Mutations in a nanobody modelled against an Rdx family protein

Target, an Rdx family protein or one domain of it: MARVEIEYCVPCGYRNRALQVAEGVLAGLETELDECRLTMGDHGVFVVRLDDEVVFDVSEDEFDVDAIVRTVRRAL

Starting nanobody (VHH), the binder: QVQLQESGGGLVQAGDSLRLSCAASGRTRFITFMGWFRQAPGKEREFVAGINFIEDSTHYADFVKGRFTISRDNVKNTVYLQMNSLKPEDTAVYYCAARQGILLSWDPSRFKYWGQGTQVTVSS

Predicted structure:
């Protein structure tokens, strides 16, 4: 069972970034996943999780869709 | 959640070689960087060599150039440091470390998981 969550800050305007990650994840990995979930948040959050483990946090890393998708793929 | 175990340290003479191993266990599938750091008495922990698993690339501190080689065995979740042409100034405790994330950085403060260290002593 593998579940991806993308939590993003709505007032920060991160919707398009969240959609880019979701598209990349689904395009490459949807047959390996049970869920890809978008979660609305605030206060600058942008976090991608696989099975509740953080694989990307914008406060610690630079945004890079391809690197995020590769990290998820490696961790499956 | 991730455990790191170093091995291969010891006492050698200048010019000798040693090979360090770091076996990773636990929830290693989220680890994106692994590497070696060292700490001599009275000095701060410093980066030696590391592997970026996202890009499949290796990185070395300037003082290492040409003498040490980092490698890995993906099947065994083990990272190796081959140390050649050892000098007395290489004497230190060598630590294996691992982290998550995607930003390329070898700053020790970014590494969450650490081994207990293995002593390397190079005498004349």
């Amino acid at each position: 069972m593998a579940r991806v969550e993308i939590e993003y800050c709505v007032p920060c305007g991160y919707r398009n970034r969240a959609l880019q990650v979701a598209e990349g994840v689904l395009a490459g990995l949807e047959t390996e996943l049970d869920e890809c979930r978008l979660t609305m948040g605030d206060h600058g959050v942008f976090v991608v999780r696989l099975d509740d483990e953080v694989v990307f946090d914008v406060s610690e890393d630079e945004f890079d869709v391809d690197a995020i998708v590769r990290t998820v793929r490696r961790a499956l | 959640q991730v455990q790191l175990q170093e091995s291969g340290g010891g006492l050698v003479q200048a010019g000798d070689s040693l090979r360090l191993s770091c076996a990773a266990s636990g929830r290693t599938r989220f680890i994106t960087f692994m590497g070696w750091f060292r700490q001599a008495p009275g000095k701060e922990r410093e980066f030696v060599a590391g592997i970026n698993f996202i890009e499949d690339s290796t990185h070395y501190a300037d003082f290492v150039k040409g003498r040490f080689t980092i490698s890995r065995d993906n099947v065994k979740n083990t990272v190796y440091l081959q140390m050649n042409s050892l000098k007395p100034e290489d004497t230190a405790v060598y630590y294996c470390a691992a982290r998550q994330g995607i930003l390329l950085s070898w700053d020790p403060s970014r590494f969450k998981y650490w081994g207990q260290g293995t002593q390397v002593t190079v005498s004349s």

The site spanned a target helix from Asp66 to Ala75, a strand from Glu53 to Phe56, and the acidic loop between them. The binder's CDR1 lay against the strand and the end of the helix, CDR2 against the helix, and CDR3 mainly against the loop. Numbering is sequential along each chain, with no antibody scheme applied. All structures and binding changes were computed by structure prediction, and none was measured. Each candidate was made from, and compared with, the best design so far, called the reference.

The first candidate carried Ile54→Leu in CDR2, where isoleucine only grazed target Ala67, Arg70, Thr71 and Arg74. It was favored by the calculation and became the reference. Leu54 packed against target Arg70 and Thr71, and its backbone hydrogen-bonded to Arg70. Moving the side-chain branch one carbon outward probably let the residue settle closer to the helix.

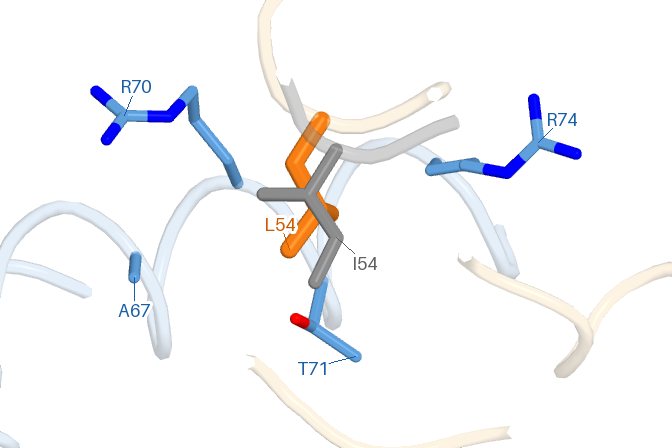
Ile54→Leu, with the old side chain in gray, the new one in orange, and target Ala67, Arg70, Thr71 and Arg74 in blue. Each close-up shows one of several predicted models, with close polar atoms joined by dashes; the text counts only contacts that most of the models share.

Phe53→Asp/Glu55→Ser changed both neighbors of Leu54. The binder's Phe53 had rested on target Arg74, and its Glu55 had formed a salt bridge with target Arg70. The predicted loss was large, and no reliable complex emerged. Aspartate could in principle pair with Arg74, but giving up an aromatic surface and a salt bridge together may have outweighed that.

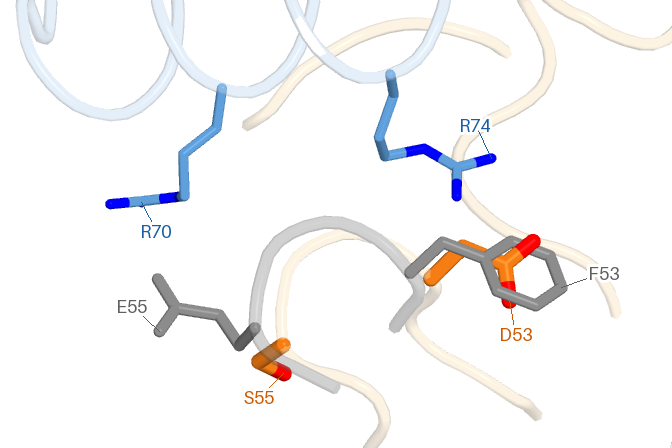
Phe53→Asp/Glu55→Ser beside target Arg70 and Arg74.

Leu54→Glu placed a negative charge where leucine packed on target Arg70 and Thr71. The calculation strongly disfavored it and left the binder's placement uncertain. Despite the nearby arginines, this position seemed to need nonpolar contact, and a carboxylate is costly to shield from water.

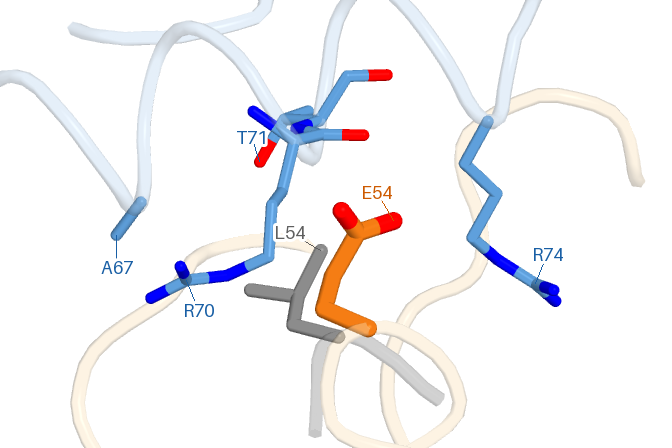
Leu54→Glu laid onto the reference pose, with target Ala67, Arg70, Thr71 and Arg74.

Arg110→Glu reversed a charge in CDR3. The arginine had made a salt bridge with target Asp61 and a hydrogen bond to the backbone of Glu60. A large predicted loss followed, with no dependable binding geometry. Glutamate could supply neither interaction and was probably repelled by the acidic loop.

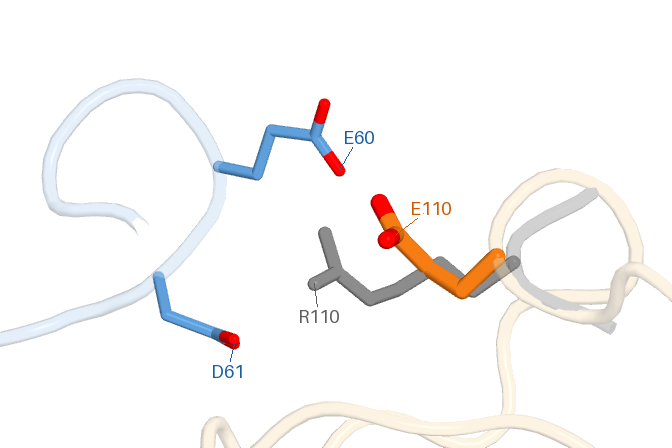
Arg110→Glu near target Glu60 and Asp61.

Arg99→Phe/Ile102→Val/Leu103→Gly also altered CDR3. Arg99 had only brushed target Asp61, whereas Ile102 packed on Phe56, Asp61 and Ala67, and Leu103 on Glu62. The backbones of both Ile102 and Leu103 hydrogen-bonded to Asp61. The candidate was heavily disfavored and could not be placed with confidence. Glycine may have loosened the loop presenting those backbone groups, although the three mutations were not separated.

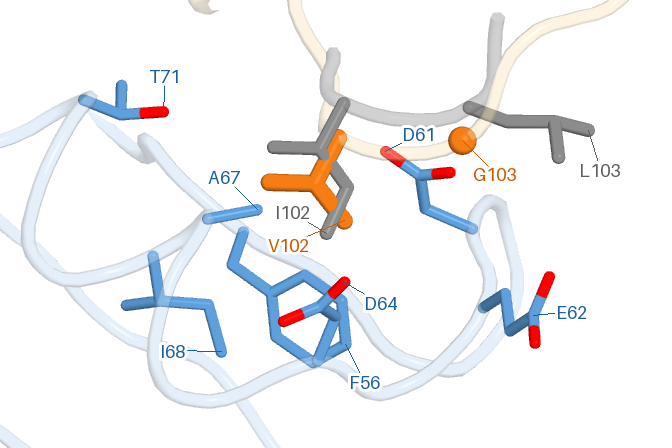
Ile102→Val and Leu103→Gly among target residues including Phe56, Asp61, Glu62 and Ala67.

Phe30→Lys/Leu54→Asn/Arg99→Gln touched all three CDRs. Phe30 had covered target Leu50, Glu53, Val55 and Ala75, Leu54 lay on Arg70 and Thr71, and Arg99 made marginal contact with Asp61. Predicted binding fell sharply, and the model found no convincing arrangement. Making two hydrophobic contact residues polar at once was a plausible cause.

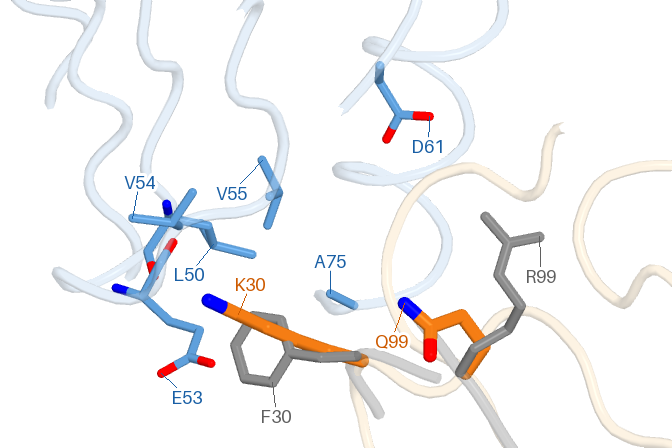
Phe30→Lys and Arg99→Gln laid onto the reference pose, with target residues including Leu50, Val55, Asp61 and Ala75.

In Phe53→Gln/Gln100→Ser, the phenylalanine had packed on target Arg74 and the glutamine had lightly touched target Glu53 and Val54. The result was a clear predicted loss. Gln53 scarcely reached Arg74, and Ser100 held no lasting contact. An aromatic ring offers arginine a broad face to lie against, which glutamine probably replaced poorly, but the shorter residue at 100 may also have contributed.

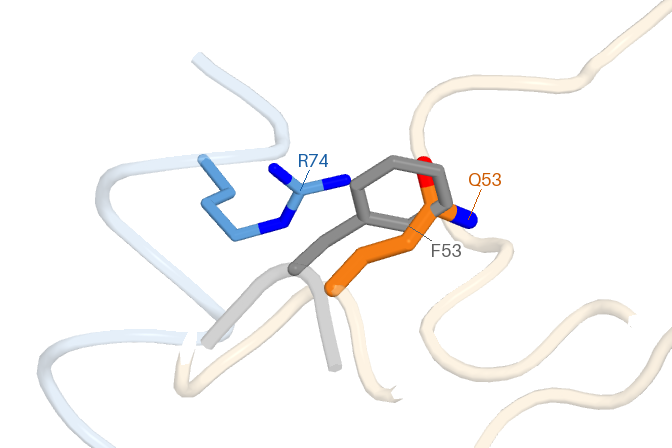
Phe53→Gln next to target Arg74.

Phe30→Ala/Leu104→Ala/Arg110→Lys shortened three side chains. Phe30 had occupied the patch around target Val55 and Ala75, Arg110 engaged Glu60 and Asp61, and Leu104 had no persistent target contact. The calculation strongly disfavored the combination and gave no trustworthy complex. Alanine would leave most of the patch uncovered, and lysine keeps arginine's charge without its hydrogen-bonding geometry, so either could have mattered.

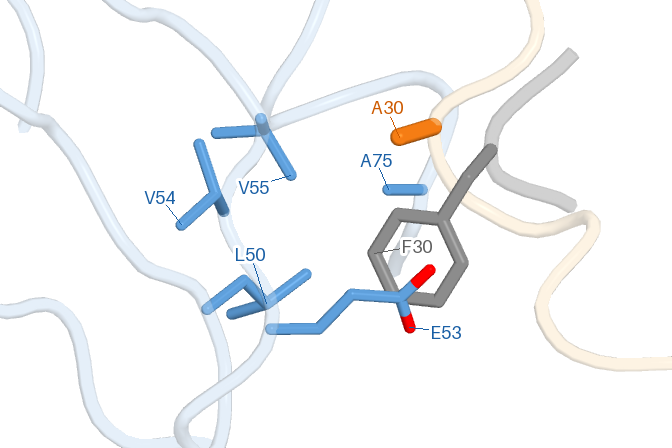
Phe30→Ala with target Leu50, Glu53, Val54, Val55 and Ala75.

Arg29→Lys/Leu103→Val made two conservative substitutions. Arg29 in CDR1 had formed a salt bridge with target Asp51, packed on Ala75 and hydrogen-bonded to its backbone. Leu103 contacted target Asp61 and Glu62. The predicted loss was large, with the docking unresolved. Lysine may have missed some of arginine's contacts, or the β-branched valine may have distorted CDR3, and the pair could not distinguish these explanations.

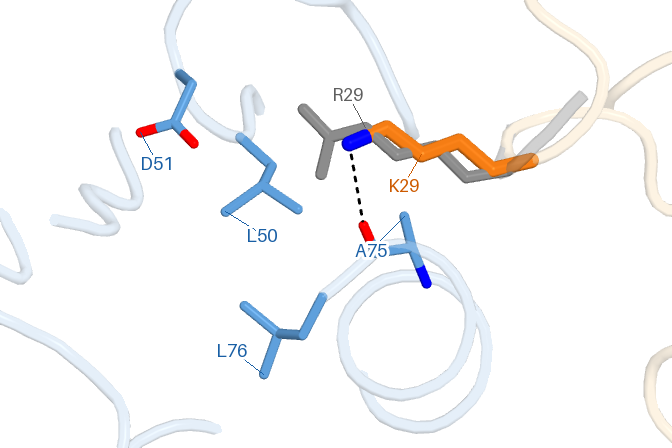
Arg29→Lys beside target Leu50, Asp51, Ala75 and Leu76.

Arg27→Lys/Leu103→Lys replaced a CDR1 arginine that was salt-bridged to target Glu53, along with the leucine resting on Glu62. This produced a predicted gain, and both mutations entered the reference. Lys27 barely reached Glu53, which now hydrogen-bonded to the binder's Gln100, while Lys103 kept the backbone bond to target Asp61. A positive charge beside the acidic loop may have helped, although Lys103 formed no salt bridge in this model and neither mutation was tested alone.

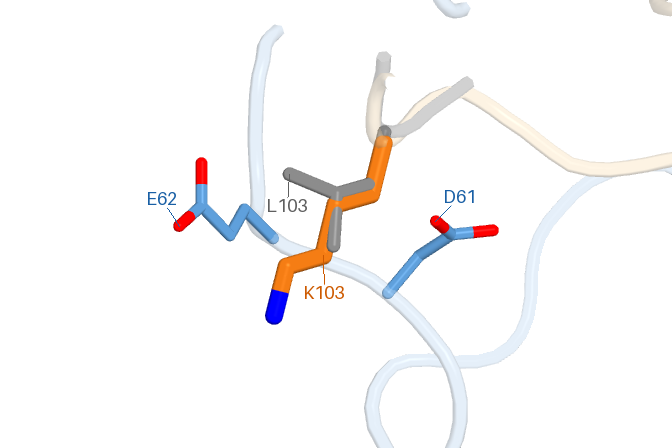
Leu103→Lys near target Asp61 and Glu62.

Arg29→Lys/Gln100→Gly/Ile102→Val came next. Arg29 had held target Asp51 and Ala75, and Gln100 hydrogen-bonded to target Glu53. Ile102 packed on Phe56, Ala67 and Ile68, with its backbone bonded to Asp61. The candidate was strongly disfavored and lacked a well-defined pose. Glycine removed the side chain at 100 and may have made CDR3 too flexible, though the other two mutations could have shared the cost.

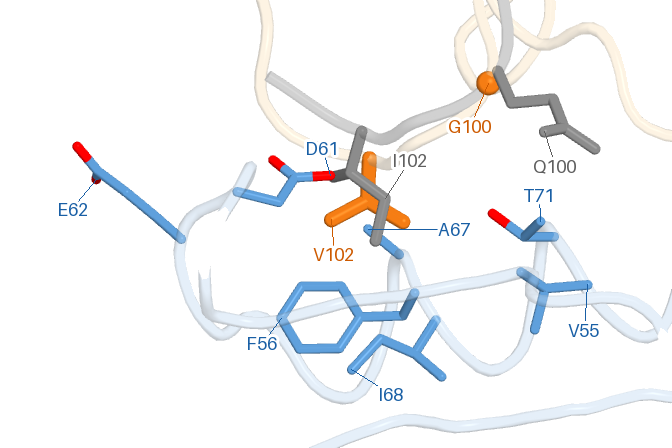
Ile102→Val and Gln100→Gly with target residues including Val55, Phe56, Ala67 and Ile68.

Leu54→Tyr put an aromatic ring in place of the leucine lying on target Arg70 and Thr71. The calculation returned a large loss and no credible docking. Given the earlier result with glutamate, the position appeared sensitive to shape as well as polarity, and the rigid ring was probably too bulky to fit against the helix.

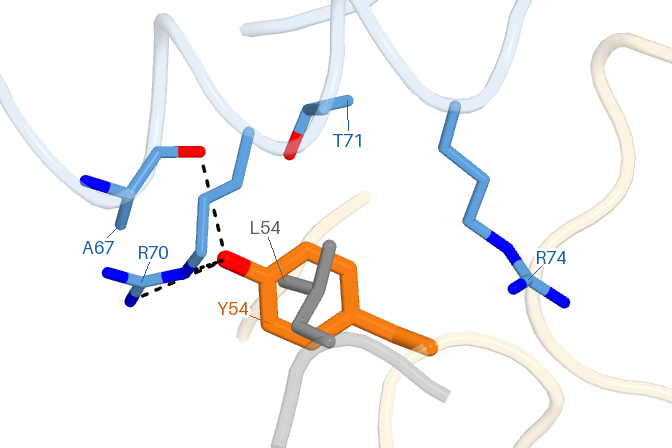
Leu54→Tyr beside target Ala67, Arg70, Thr71 and Arg74.

Arg29→Glu/Leu54→Asp/Gly101→Ala introduced two acids and a methyl group. Arg29 had paired with target Asp51 and contacted Ala75, Leu54 packed on Arg70 and Thr71, and Gly101 skimmed Asp61. Predicted binding dropped steeply, and the complex was poorly determined. Glu29 would face a like charge at Asp51, while Asp54 resembled the glutamate already disfavored there. The effect of Ala101 remained unknown.

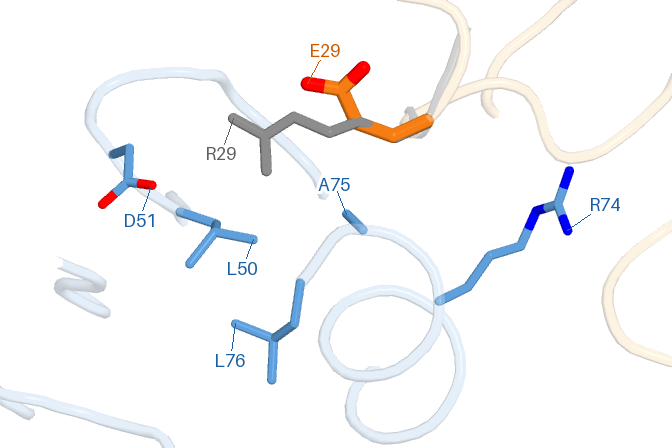
Arg29→Glu laid onto the reference pose, with target Leu50, Asp51, Arg74, Ala75 and Leu76.

Gln100→Leu exchanged the amide that hydrogen-bonded to target Glu53 for a hydrocarbon of similar size. It was strongly disfavored, and the binder had no secure placement. Leucine cannot donate a side-chain hydrogen bond and probably sat poorly beside the carboxylate. The serine and glycine candidates also fitted a preference for a long polar residue here.

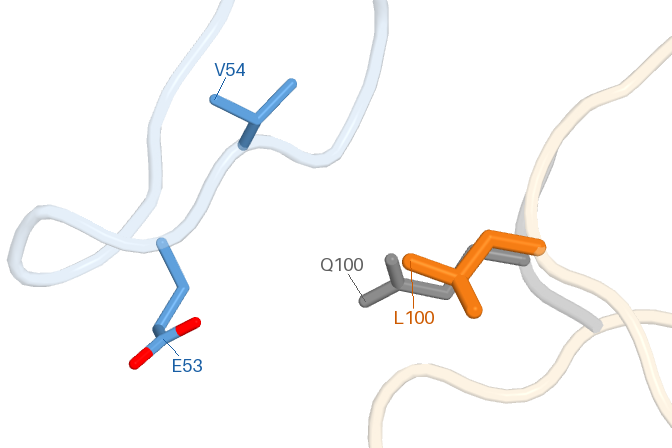
Gln100→Leu near target Glu53 and Val54.

Arg29→Lys/Glu55→Tyr/Ile102→Val changed one residue in each CDR. Arg29 had engaged target Asp51 and Ala75, Glu55 was salt-bridged to Arg70, and Ile102 packed on Phe56, Ala67 and Ile68. The predicted gain was large, and this candidate became the reference. Tyr55 lay against target Arg70 and hydrogen-bonded to Asp66, Val102 preserved the isoleucine's contacts, and Lys29 kept only the packing on Ala75. Elsewhere, Lys103 gained packing and a salt bridge with target Glu62, while Phe30 lost contact with Leu50 and Gln100 lost its bond to Glu53.

The same mutations at 29 and 102 had been disfavored alongside Gln100→Gly, so the difference lay in gaining Tyr55, retaining Gln100, or both. Tyrosine plausibly suited the helix because its ring could cover an arginine while its hydroxyl reached an aspartate. The loss of the Gln100 bond also suggested that this bond alone did not explain the sensitivity of position 100.

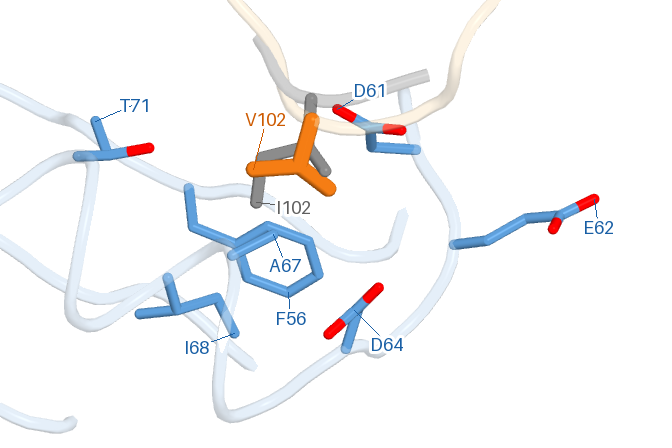
Ile102→Val among target residues including Phe56, Asp61, Ala67 and Ile68.

Thr32→Ser/Tyr55→Glu trimmed a CDR1 threonine that packed on target Thr71 and replaced the tyrosine contacting Asp66 and Arg70. The calculation heavily disfavored the pair and settled on no reliable structure. Glutamate would lose the ring contact and bring a negative charge near Asp66. This supported a role for Tyr55, although the methyl group lost at 32 may also have counted.

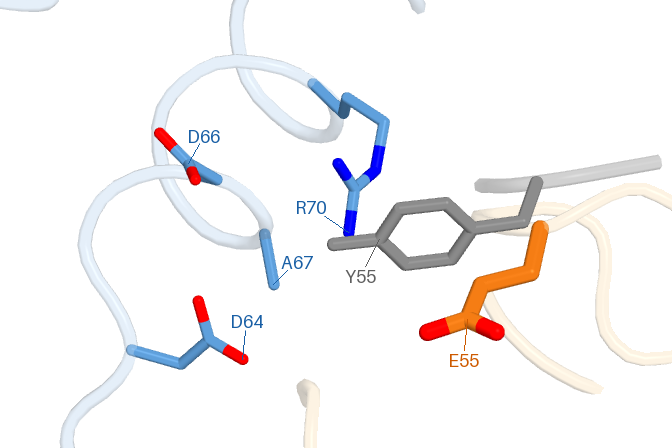
Tyr55→Glu with target Asp64, Asp66, Ala67 and Arg70.

Leu54→Phe/Val102→Ile enlarged two hydrophobic residues. Leu54 had lain on target Arg70 and Thr71, and Val102 on Phe56, Ala67 and Ile68. The outcome was a large predicted loss with an uncertain binding mode. Because isoleucine had been accommodated at 102 in earlier references and tyrosine was disfavored at 54, the phenylalanine was the likelier cause.

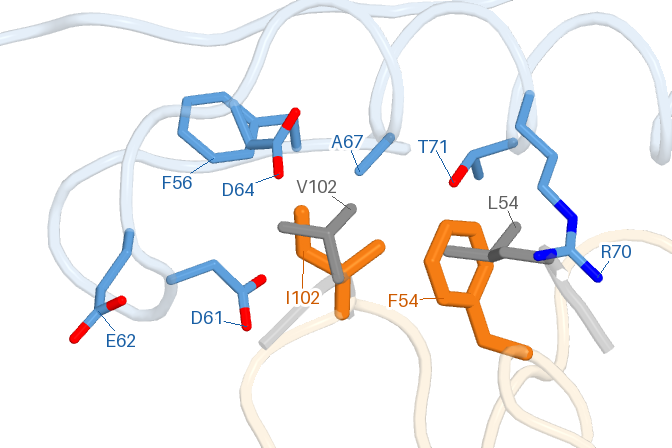
Val102→Ile and Leu54→Phe with target residues including Phe56, Ala67, Arg70 and Thr71.

The best design overall carried Arg27→Lys/Arg29→Lys/Ile54→Leu/Glu55→Tyr/Ile102→Val/Leu103→Lys. It was strongly favored over the starting nanobody by the calculation, and its interface was predicted with confidence.

Final sequence: QVQLQESGGGLVQAGDSLRLSCAASGKTKFITFMGWFRQAPGKEREFVAGINFLYDSTHYADFVKGRFTISRDNVKNTVYLQMNSLKPEDTAVYYCAARQGVKLSWDPSRFKYWGQGTQVTVSS

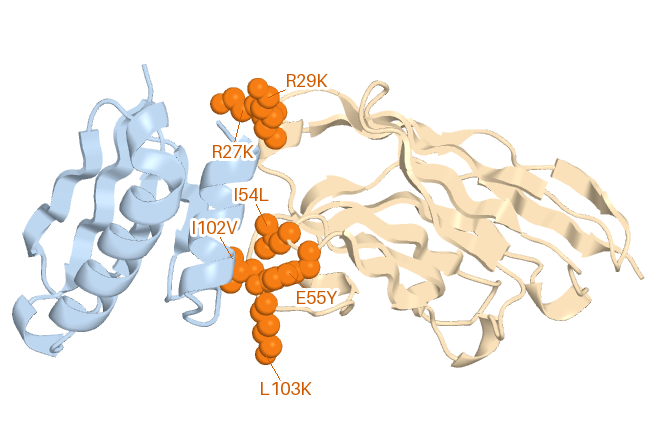
The final complex, with the target in pale blue, the binder in pale orange, and side chains that differ from the start as orange spheres.

Along the target helix, the predictions favored aromatic residues at binder positions 53 and 55, lying on Arg74 and Arg70, with a hydroxyl at 55 to reach Asp66. Between them, position 54 was best served by leucine. CDR1 supplied Phe30 on target Glu53, Val55 and Ala75, Thr32 on Thr71, and a backbone hydrogen bond from Ile31 to Arg74. In CDR3, the favored arrangement was a branched aliphatic residue at 102 against target Phe56, Ala67 and Ile68, with the backbones of 102 and 103 bonded to Asp61. Positive side chains suited the acidic edges of the site, and in the final model Lys27 paired with target Glu53 and Lys103 with Glu62. Gln100 and Arg110 were best retained, although the final contacts did not explain why.

The clearest changes to avoid, each disfavored by the calculation on its own, were glutamate or tyrosine at 54, leucine at 100 and glutamate at 110. Small or polar replacements for Phe30 and Phe53, an acid at 29 and glycine at 100 or 103 were disfavored only in combination with other mutations. Such evidence was weaker, since Lys29 and Val102 both appeared in disfavored candidates and in the best design.